Target: TonB family protein from Sphingomonas, possibly one domain of it: MIAAFVTLLAAMQAQPASIATPPEIDSRPGRPLGVFPYPAEALRRRQEGTTVLSLHVSAKGRVTSCAVSQSSGADSLDQASCTFARTLRYRPARDASGNAVPAPTSFPMHWRLPPG
Starting binder, a nanobody numbered sequentially along its chain: QVQLVESGGGLVQAGGSLRLSCAASGFTFSNAAFWWYRQAPGKEREWVAAISGENGETWYADSVKGRFTISRDNAKNTVYLQMNSLKPEDTAVYYCNVLPLTGLGESNFYWGQGTQVTVSA

The two are predicted to dock like this:
Amino acid sequence: MIAAFVTLLAAMQAQPASIATPPEIDSRPGRPLGVFPYPAEALRRRQEGTTVLSLHVSAKGRVTSCAVSQSSGADSLDQASCTFARTLRYRPARDASGNAVPAPTSFPMHWRLPPG
Amino acid sequence: QVQLVESGGGLVQAGGSLRLSCAASGFTFSNAAFWWYRQAPGKEREWVAAISGENGETWYADSVKGRFTISRDNAKNTVYLQMNSLKPEDTAVYYCNVLPLTGLGESNFYWGQGTQVTVSA
Repeated sequence: MIAAFVTLLAAMQAQPASIATPPEIDSRPGRPLGVFPYPAEALRRRQEGTTVLSLHVSAKGRVTSCAVSQSSGADSLDQASCTFARTLRYRPARDASGNAVPAPTSFPMHWRLPPG
Repeated sequence: QVQLVESGGGLVQAGGSLRLSCAASGFTFSNAAFWWYRQAPGKEREWVAAISGENGETWYADSVKGRFTISRDNAKNTVYLQMNSLKPEDTAVYYCNVLPLTGLGESNFYWGQGTQVTVSA
């Protein structure tokens, strides 16, 4: 009599890591970009405001995704905000054991027109 | 509160030189990156030069490379733009711009009021 094998595939759901230390911007890699920062269309249209970004930061401190959680009211400013945020470097989040873990973070980008 | 004050603009003949200054206050100067922008009459504002806060690395627009030098003096909280071999097409209002990075994970753009540079033929 060959015994029947019952295989139960359990849901492979890793519990989210507990974040003890949030990601922090690493000022060392914050070097400027060549063609940046105020979009020319926004300057011409005199658009300003705040874009709030929802970012995901990897365990290596890199921005892996960018979404606009609150629009500035101008698509060009919102798009430029994500372009800028992808150049940021972070010290990664850490769990209670001190291991680097991926984590979300918020990044407000305040667009103000030149004084005039 | 963040303030940027540009100075050193003026009238100069083609081939001449000027040194612009950007005096900064209200934030930690030594770790902030700075940009110079310019805007000619009837033209869009354009980037000219940048300097990082950490290692003082510099970048230039192609139109000014080899003629302009950006620098910083952390003791005086001042950024400079040395402009040599000036051409009439360098005529513009020059603006200093800073994006201080805070420990709270946000950024604000701050601009100075600008300084006029006029290069006569």
The structures here, and whether each edit helps or harms binding, come from computation; no measurement has confirmed them.

Trial 1: A33P

Explain whether the A33P variant gains or loses affinity for the target compared with the starting design, which is the current lead.

Prediction: Neither; affinity is about conserved, and the current lead stays as it was. Position 33 lies in CDR1, where proline replaces a small, flexible alanine with a rigid ring. Neither the starting design nor this variant has a pose that can be trusted, so there are no dependable contacts to compare, and the result goes unexplained.

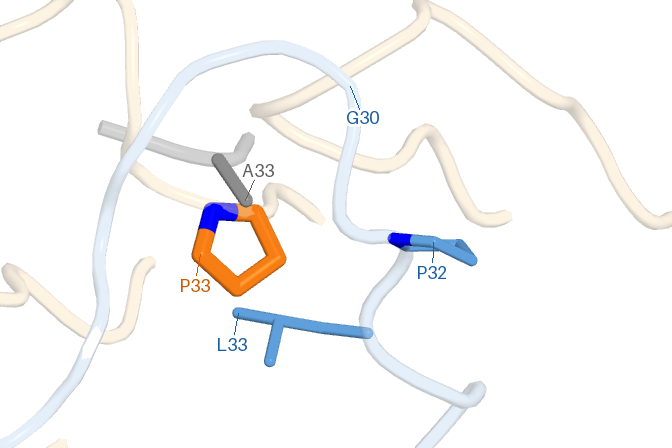
Close-up of A33P, with the old side chain in gray, the new one in orange and target residues G30, P32 and L33 in blue. Dashes in these pictures mark polar contacts in a single prediction; the discussion ignores those that don't recur across predictions.

Trial 2: G105D and F109L

Explain how G105D and F109L, made together, change binding to the target.

Prediction: They erode binding, and neither is carried forward. Both positions are in CDR3. G105D adds a negative charge where there was no side chain, and F109L swaps an aromatic ring for a smaller, branched greasy group. With no reliable pose before or after, the contacts cannot say why, and the pair cannot show which edit does the harm.

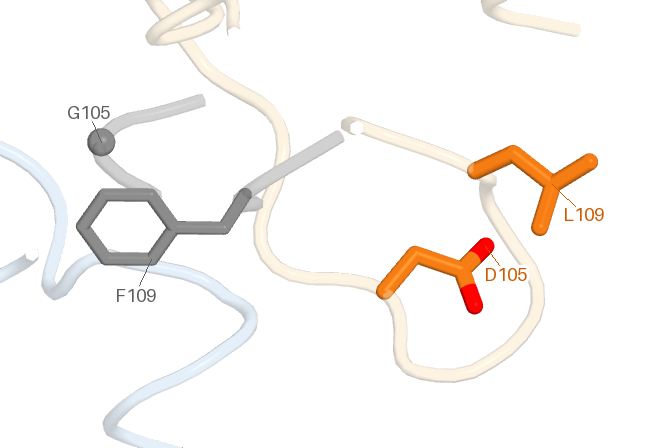
Close-up of F109L and G105D, with the old binder laid onto the new pose and no target residue near enough to be drawn.

Trial 3: E54K and F109L

Will the target be bound less tightly after E54K and F109L?

Prediction: Yes, less tightly, so the current lead is unchanged. E54K, in CDR2, turns a negative side chain into a positive one; F109L again removes the aromatic ring in CDR3. The pose is still not dependable. F109L has now been present in two weaker pairs, which casts some doubt on leucine at 109, but neither trial tests it alone.

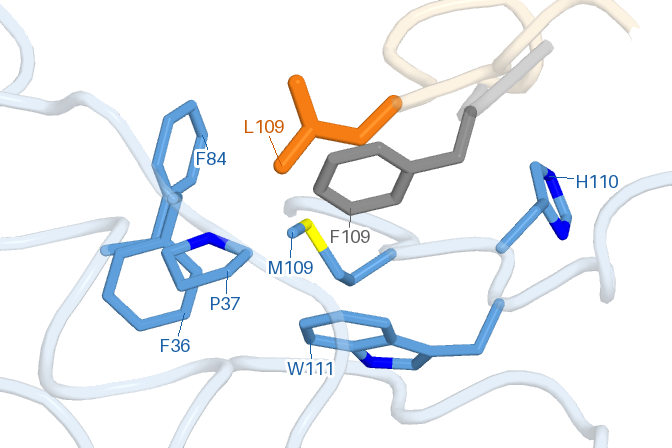
Close-up of F109L, with target residues F36, P37, F84, M109, H110 and W111.

Trial 4: N108S

I'd welcome your opinion on whether N108S pushes the affinity of the binder up or down.

Prediction: Up, and the variant becomes the current lead. Position 108 is in CDR3, and the edit trades asparagine for the smaller, still polar serine. A usable pose now appears. In it, S108 hydrogen-bonds to the backbone of the target's H110, rests against that residue, and forms a second hydrogen bond with the target's R112. Asparagine's earlier contacts are unknown, so the comparison is one-sided, but a small hydroxyl plausibly suits this polar spot.

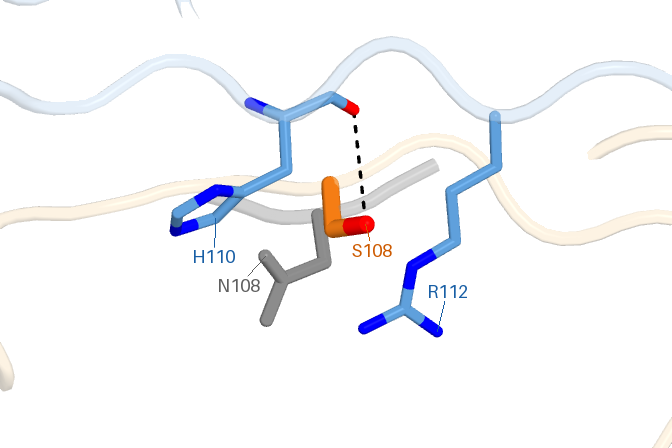
Close-up of N108S, with target residues H110 and R112.

Trial 5: A33P and A50P

Can I order A33P and A50P together without worrying about losing binding?

Prediction: Yes, binding should improve, and both edits are carried forward. In the previous lead, A33 in CDR1 only grazes the target's P32, and A50 in CDR2 has no lasting contact. As prolines, P33 lies against the target's L33 and V35, and P50 against V35. The binder's W35 also reaches V35 while its W47 leaves it, and E54 gains a hydrogen bond to the backbone of G30. A likely reason is that proline offers more nonpolar surface than alanine to these greasy residues. The credit belongs to the pair: A33P alone made little difference in the starting design, and A50P has not been tried alone.

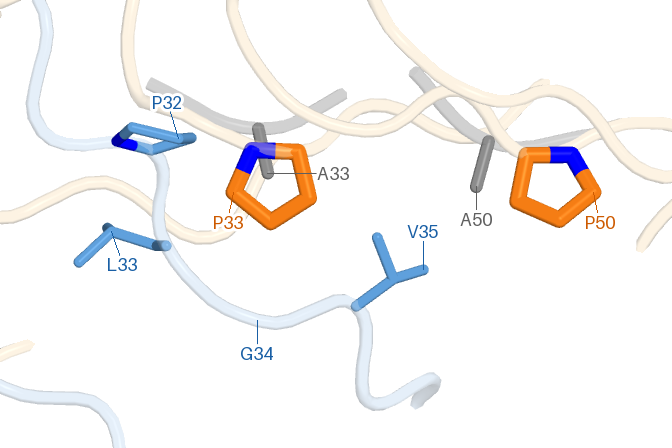
Close-up of A33P and A50P, with target residues P32, L33, G34 and V35.

Trial 6: G53A

Explain whether the G53A variant gains or loses affinity for the target compared with the current lead.

Prediction: It loses affinity, and G53 stays. This CDR2 glycine makes only slight contact with the target's P32, and alanine, one methyl group larger, keeps no lasting contact at all. Further away, the binder's Y110 no longer lies against the target's R112. Even a methyl group may be unwelcome at 53, though contacts this small explain the drop only in part.

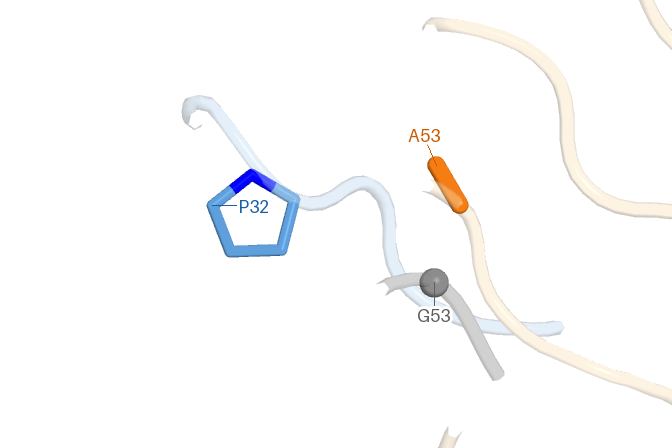
Close-up of G53A, with target residue P32.

Trial 7: S108N

Explain how S108N changes binding to the target.

Prediction: It erodes binding, so serine stays. The edit puts the original asparagine back in CDR3, now in the improved design. S108 hydrogen-bonds to the backbone of H110 and to R112; N108 still touches H110 but makes neither hydrogen bond. The binder's Y110 also loses its contact with R112. Both residues are polar, so polarity alone is not enough here, and serine's smaller size is the likelier advantage. The result mirrors that of N108S.

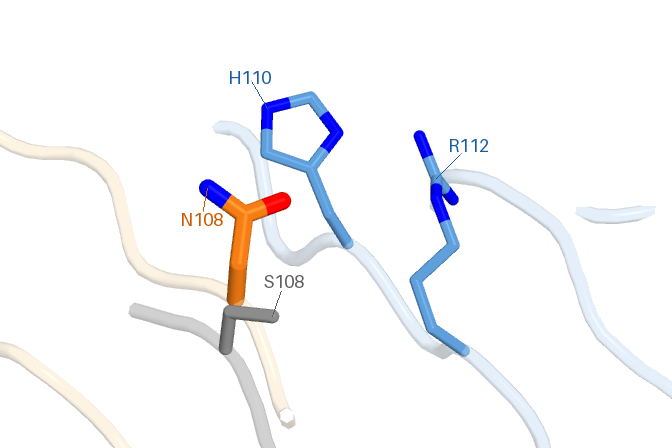
Close-up of S108N, with target residues H110 and R112.

Trial 8: N31M

Will the target be bound less tightly after N31M?

Prediction: Yes, less tightly, and the current lead keeps its asparagine. In CDR1, the side chain of N31 hydrogen-bonds to the backbone of the target's S27, while its own backbone pairs with that of L33. M31 makes neither bond and simply lies against S27. Contacts from the binder's W35 to F36, E54 to G30 and L101 to I25 go as well. Methionine's greasy side chain cannot replace asparagine's hydrogen bond, which probably accounts for part of the loss.

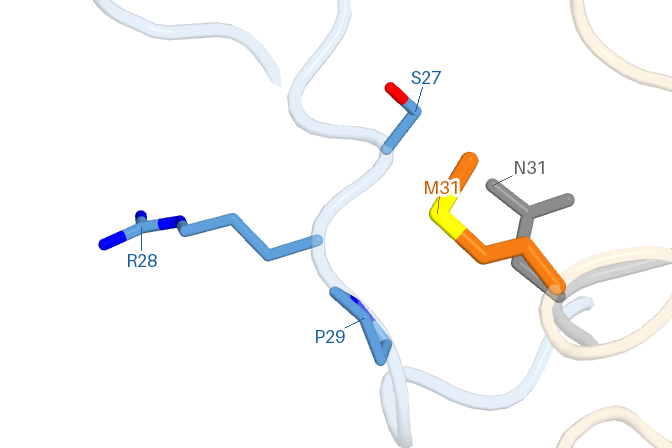
Close-up of N31M, with the old binder laid onto the new pose and target residues S27, R28 and P29.

Trial 9: E54G

I'd welcome your opinion on whether E54G pushes the affinity of the binder up or down.

Prediction: Up, by a large margin, and G54 joins the current lead. This is surprising from the contacts alone. In CDR2, E54 hydrogen-bonds to the backbone of the target's G30 and lies against that residue, whereas G54 has no side chain and merely grazes P29 and P32. The visible contacts shrink while predicted binding rises, so they do not explain the gain. One cautious reading is that this spot favors having no side chain.

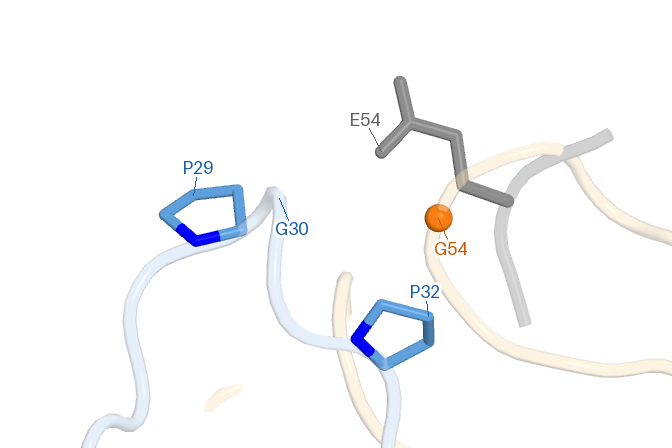
Close-up of E54G, with target residues P29, G30 and P32.

Trial 10: P100V and S107A

Can I order P100V and S107A together without worrying about losing binding?

Prediction: Yes, binding should improve, and both CDR3 edits are carried forward. V100 brushes the target's L33 just as P100 did. A107 still lies against F107 and keeps its backbone pairing with P108 and H110, but gives up serine's contact with F84. The binder's F109 also lets go of P37 and M109. Losing a polar hydroxyl beside the greasy F107 may help, yet the contacts mostly shrink, and the trial does not separate the two edits.

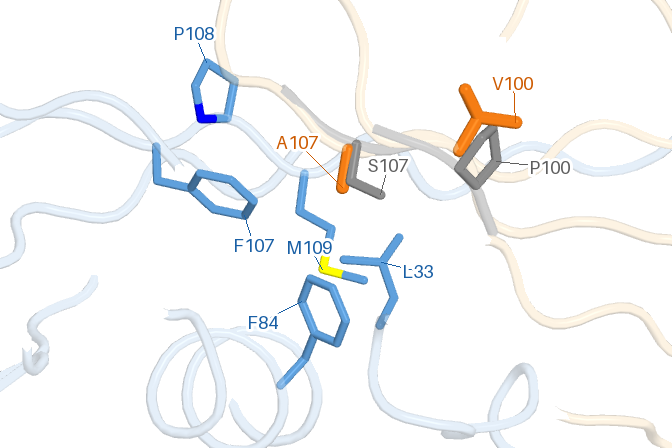
Close-up of S107A and P100V, with target residues L33, F84, F107, P108 and M109.

Trial 11: G54S

Explain whether the G54S variant gains or loses affinity for the target compared with the current lead.

Prediction: It loses affinity, and glycine stays at 54. In CDR2, G54 lightly touches the target's P32; S54 lightly touches G30, R31, P32 and L33. More neighbors, then, but no firm contact with any of them. Since glycine is also predicted to outdo glutamate here, the likelier reading is that even a small side chain is a burden at this position.

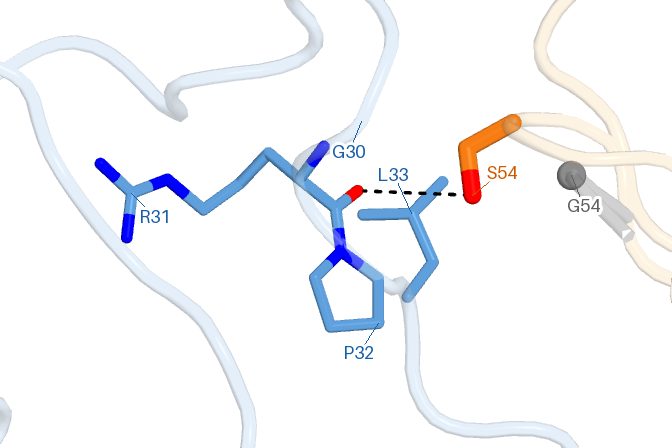
Close-up of G54S, with target residues G30, R31, P32 and L33.

Trial 12: L99F and G105I

Explain how L99F and G105I, made together, change binding to the target.

Prediction: They erode binding badly, and neither is kept. Both sit in CDR3. L99 lies against the target's F84 and M109; F99 holds these and adds L33. I105, like G105, makes only light contacts. Elsewhere, the binder's L104 gains S27, E106 gains H110 and F109 gains F36. Nothing in these contacts explains so large a loss. Both edits add bulk, which may carry a cost the contacts do not show, and the two effects cannot be told apart.

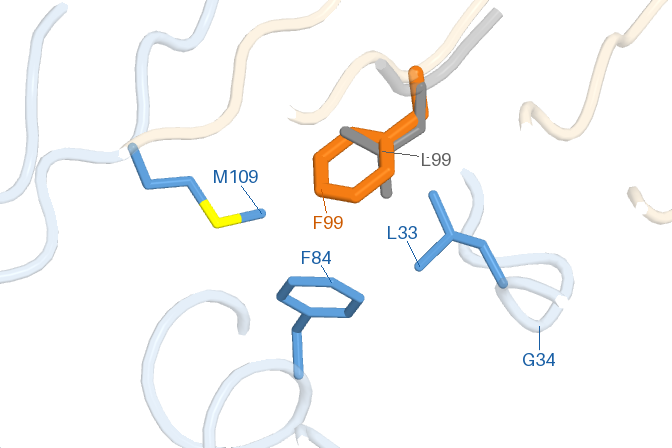
Close-up of L99F, with target residues L33, G34, F84 and M109.

Trial 13: L99V and S108L

Will the target be bound less tightly after L99V and S108L?

Prediction: Yes, far less tightly, so the current lead is unchanged. In CDR3, L99 lies against the target's F84 and M109, but the shorter V99 only grazes L33 and F84. S108 hydrogen-bonds to R112 and touches H110; L108 keeps the touch and loses the bond, as a side chain with no polar group must. P33 also leaves V35, despite new contacts from W47 to P37, E106 to H110 and A107 to M109. Both edits could plausibly hurt, and their shares are unknown.

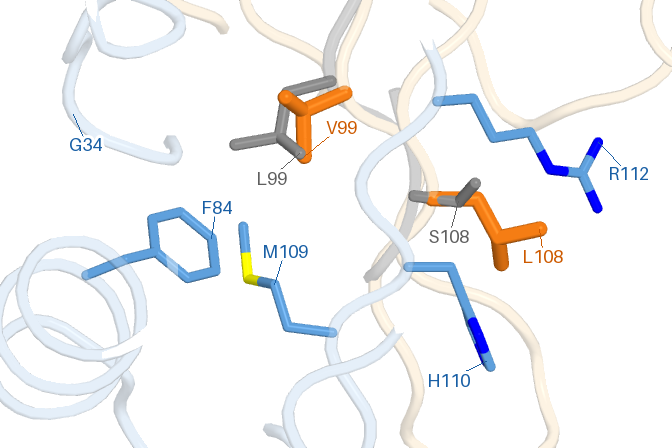
Close-up of L99V and S108L, with target residues G34, F84, M109, H110 and R112.

Trial 14: A107E

I'd welcome your opinion on whether A107E pushes the affinity of the binder up or down.

Prediction: Down, and steeply; alanine stays. In CDR3, A107 rests against the target's F107 while its backbone pairs with P108 and H110. With glutamate there, no trustworthy pose remains, so its contacts cannot be read. The probable reason is that a larger, charged side chain is a poor neighbor for the greasy F107.

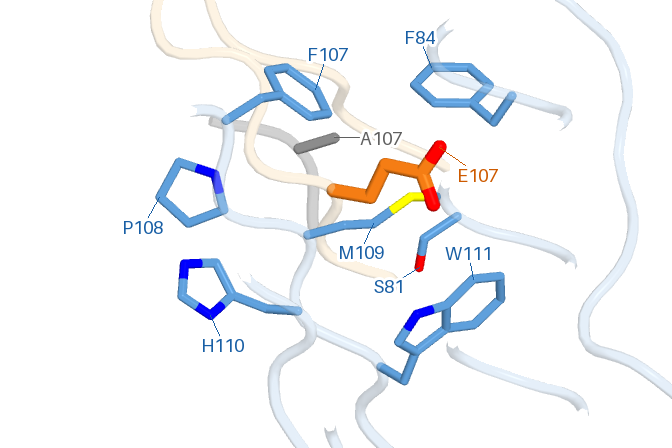
Close-up of A107E, with the variant laid onto the earlier design's pose and target residues S81, F84, F107, P108, M109, H110 and W111.

Trial 15: G53T

Can I order G53T without worrying about losing binding?

Prediction: No, binding likely drops, and G53 remains. This CDR2 glycine grazes the target's P32, while T53 grazes R31 and L33 instead. The binder's W47 gains P37 and F109 gains M109, but N31 loses its hydrogen bond to the backbone of S27, and P33 loses V35. Alanine at 53 is also predicted to weaken binding, so a side chain of any size looks unhelpful here.

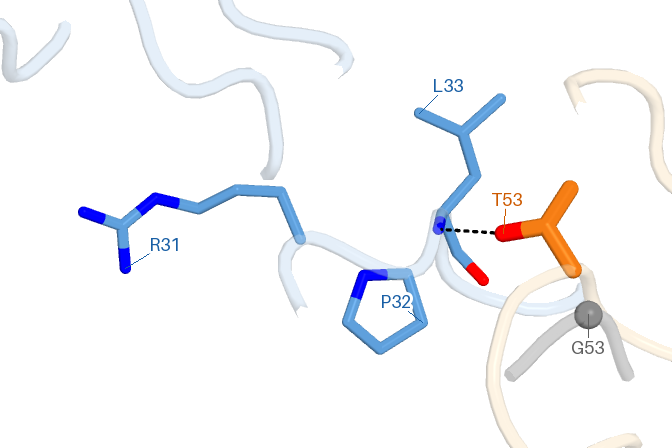
Close-up of G53T, with target residues R31, P32 and L33.

Trial 16: Y110V

Explain whether the Y110V variant gains or loses affinity for the target compared with the current lead.

Prediction: It loses a great deal of affinity, and tyrosine stays. Late in CDR3, Y110 makes only light contact with the target's R112, and V110 makes no lasting contact. The whole pose shifts: P33 leaves V35, L101 trades I25 for F84, and W111 leaves L43. Valine lacks tyrosine's ring and hydroxyl, and Y110 may matter more for holding the binder in place than its own light contact suggests.

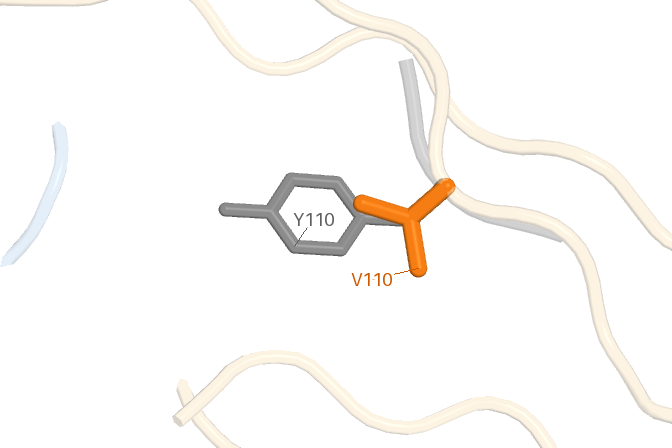
Close-up of Y110V, with the old binder laid onto the new pose and no target residue near enough to be drawn.

Trial 17: L99W and A107L

Explain how L99W and A107L, made together, change binding to the target.

Prediction: They erode binding severely, and neither is carried forward. Both are in CDR3. L99 touches the target's F84 and M109; W99 keeps F84, drops M109 and reaches V35 and F36. L107 retains the backbone pairing with P108 and H110 and adds F84 and M109 to alanine's contact with F107. Only P33's hold on V35 disappears. More greasy contact has not meant better predicted binding, perhaps because the added bulk fits poorly, and the trial cannot say which edit is at fault.

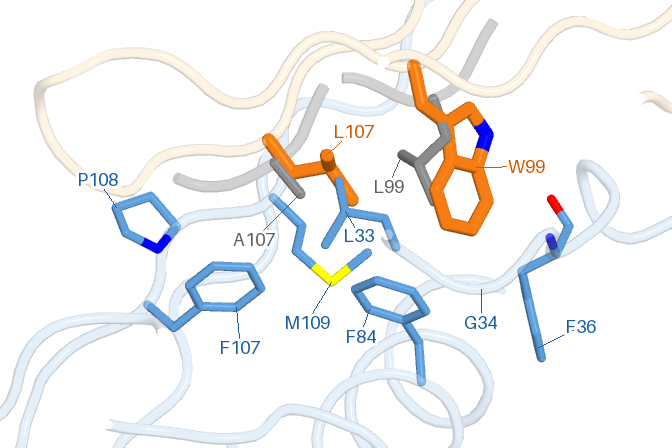
Close-up of A107L and L99W, with target residues L33, G34, F36, F84, F107, P108 and M109.

Trial 18: S30Y and L101R

Will the target be bound less tightly after S30Y and L101R?

Prediction: Yes, less tightly, and the current lead stands. In CDR1, S30 grazes the target's P29, while Y30 lies firmly against P29 and P32. In CDR3, L101 nestles among I25, S27, L33 and F107; R101 keeps only L33 and adds a hydrogen bond to the backbone of R31. Other CDR1 and CDR2 contacts increase. A charged arginine suits greasy I25 and F107 less well than leucine does, which may outweigh the gains, though the edits were not tested apart.

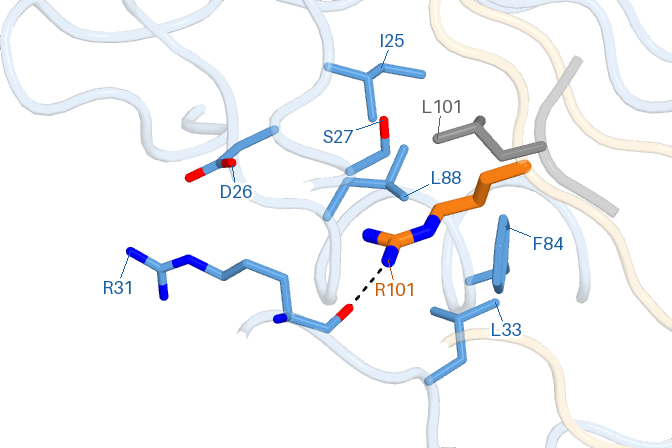
Close-up of L101R, with target residues I25, D26, S27, R31, L33, F84 and L88.

Trial 19: F109Y

I'd welcome your opinion on whether F109Y pushes the affinity of the binder up or down.

Prediction: Up, and Y109 enters the current lead. In CDR3, F109 lies against the target's Y38 and W111, and its backbone pairs with H110. Y109 keeps all of this, adds contact with P37, and hydrogen-bonds to the backbone of F36. Tyrosine retains the aromatic ring and brings a hydroxyl, which probably explains the gain.

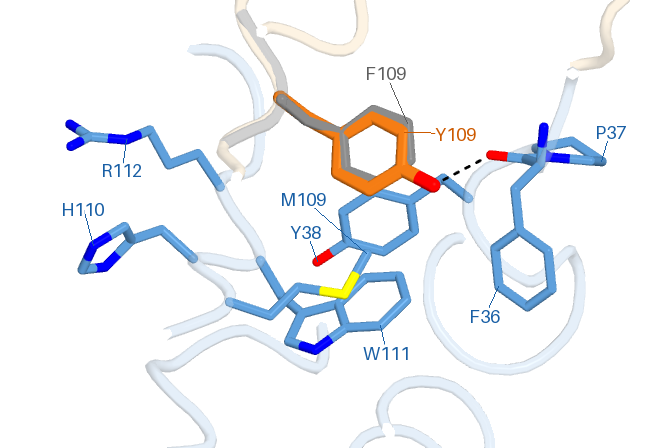
Close-up of F109Y, with target residues F36, P37, Y38, M109, H110, W111 and R112.

The overall best

The design from the F109Y trial is the best of all. It carries A33P, A50P, E54G, P100V, S107A, N108S and F109Y, and is predicted to bind far better than the starting design, with a confident modelled interface.

Best design: QVQLVESGGGLVQAGGSLRLSCAASGFTFSNAPFWWYRQAPGKEREWVAPISGGNGETWYADSVKGRFTISRDNAKNTVYLQMNSLKPEDTAVYYCNVLVLTGLGEASYYWGQGTQVTVSA

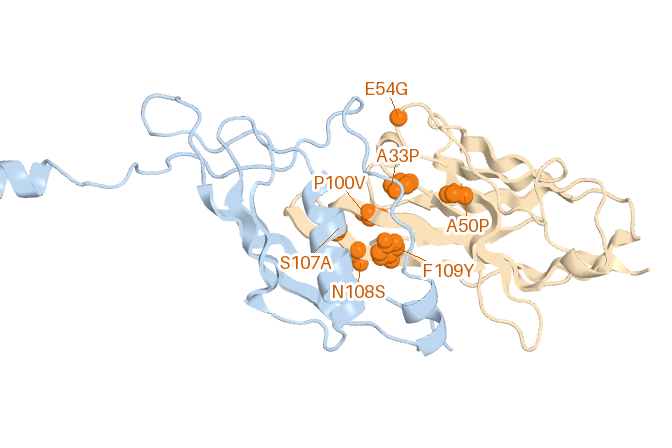
The whole final complex, with the target in pale blue, the binder in pale orange and the side chains that differ from the start as orange spheres.

What this target wants from a binder

The predictions favor a CDR3 that pairs with the target's F107 to W111 stretch. Position 107 wants something small and uncharged: alanine came in with a gain, glutamate alone did great harm, and leucine appeared in a poor pair. Position 108 wants serine, small and able to hydrogen-bond with R112; asparagine is worse, and leucine did badly in company. Position 109 wants an aromatic ring, best with tyrosine's hydroxyl. Y110 should stay.

Greasy residues suit the surface around I25, L33, V35 and F84. Leucine looks best at 99, since valine, phenylalanine and tryptophan all accompanied large losses, though never alone. Leucine at 101 also seems preferable to arginine, with the same doubt. Prolines at 33 and 50 help as a pair.

N31 earns its place through hydrogen bonding, which methionine cannot match. Positions 53 and 54 favor glycine, and every side chain tried at 53 weakened predicted binding.

At the framework edge, E44 forms a salt bridge with the target's R44, and W111 covers L43, L113 and P114. No edit tested either, so keeping them is simply the cautious choice.

Above all, avoid charge beside F107, and do not judge an edit by how many contacts it adds: several variants gained contacts and were still predicted to bind worse.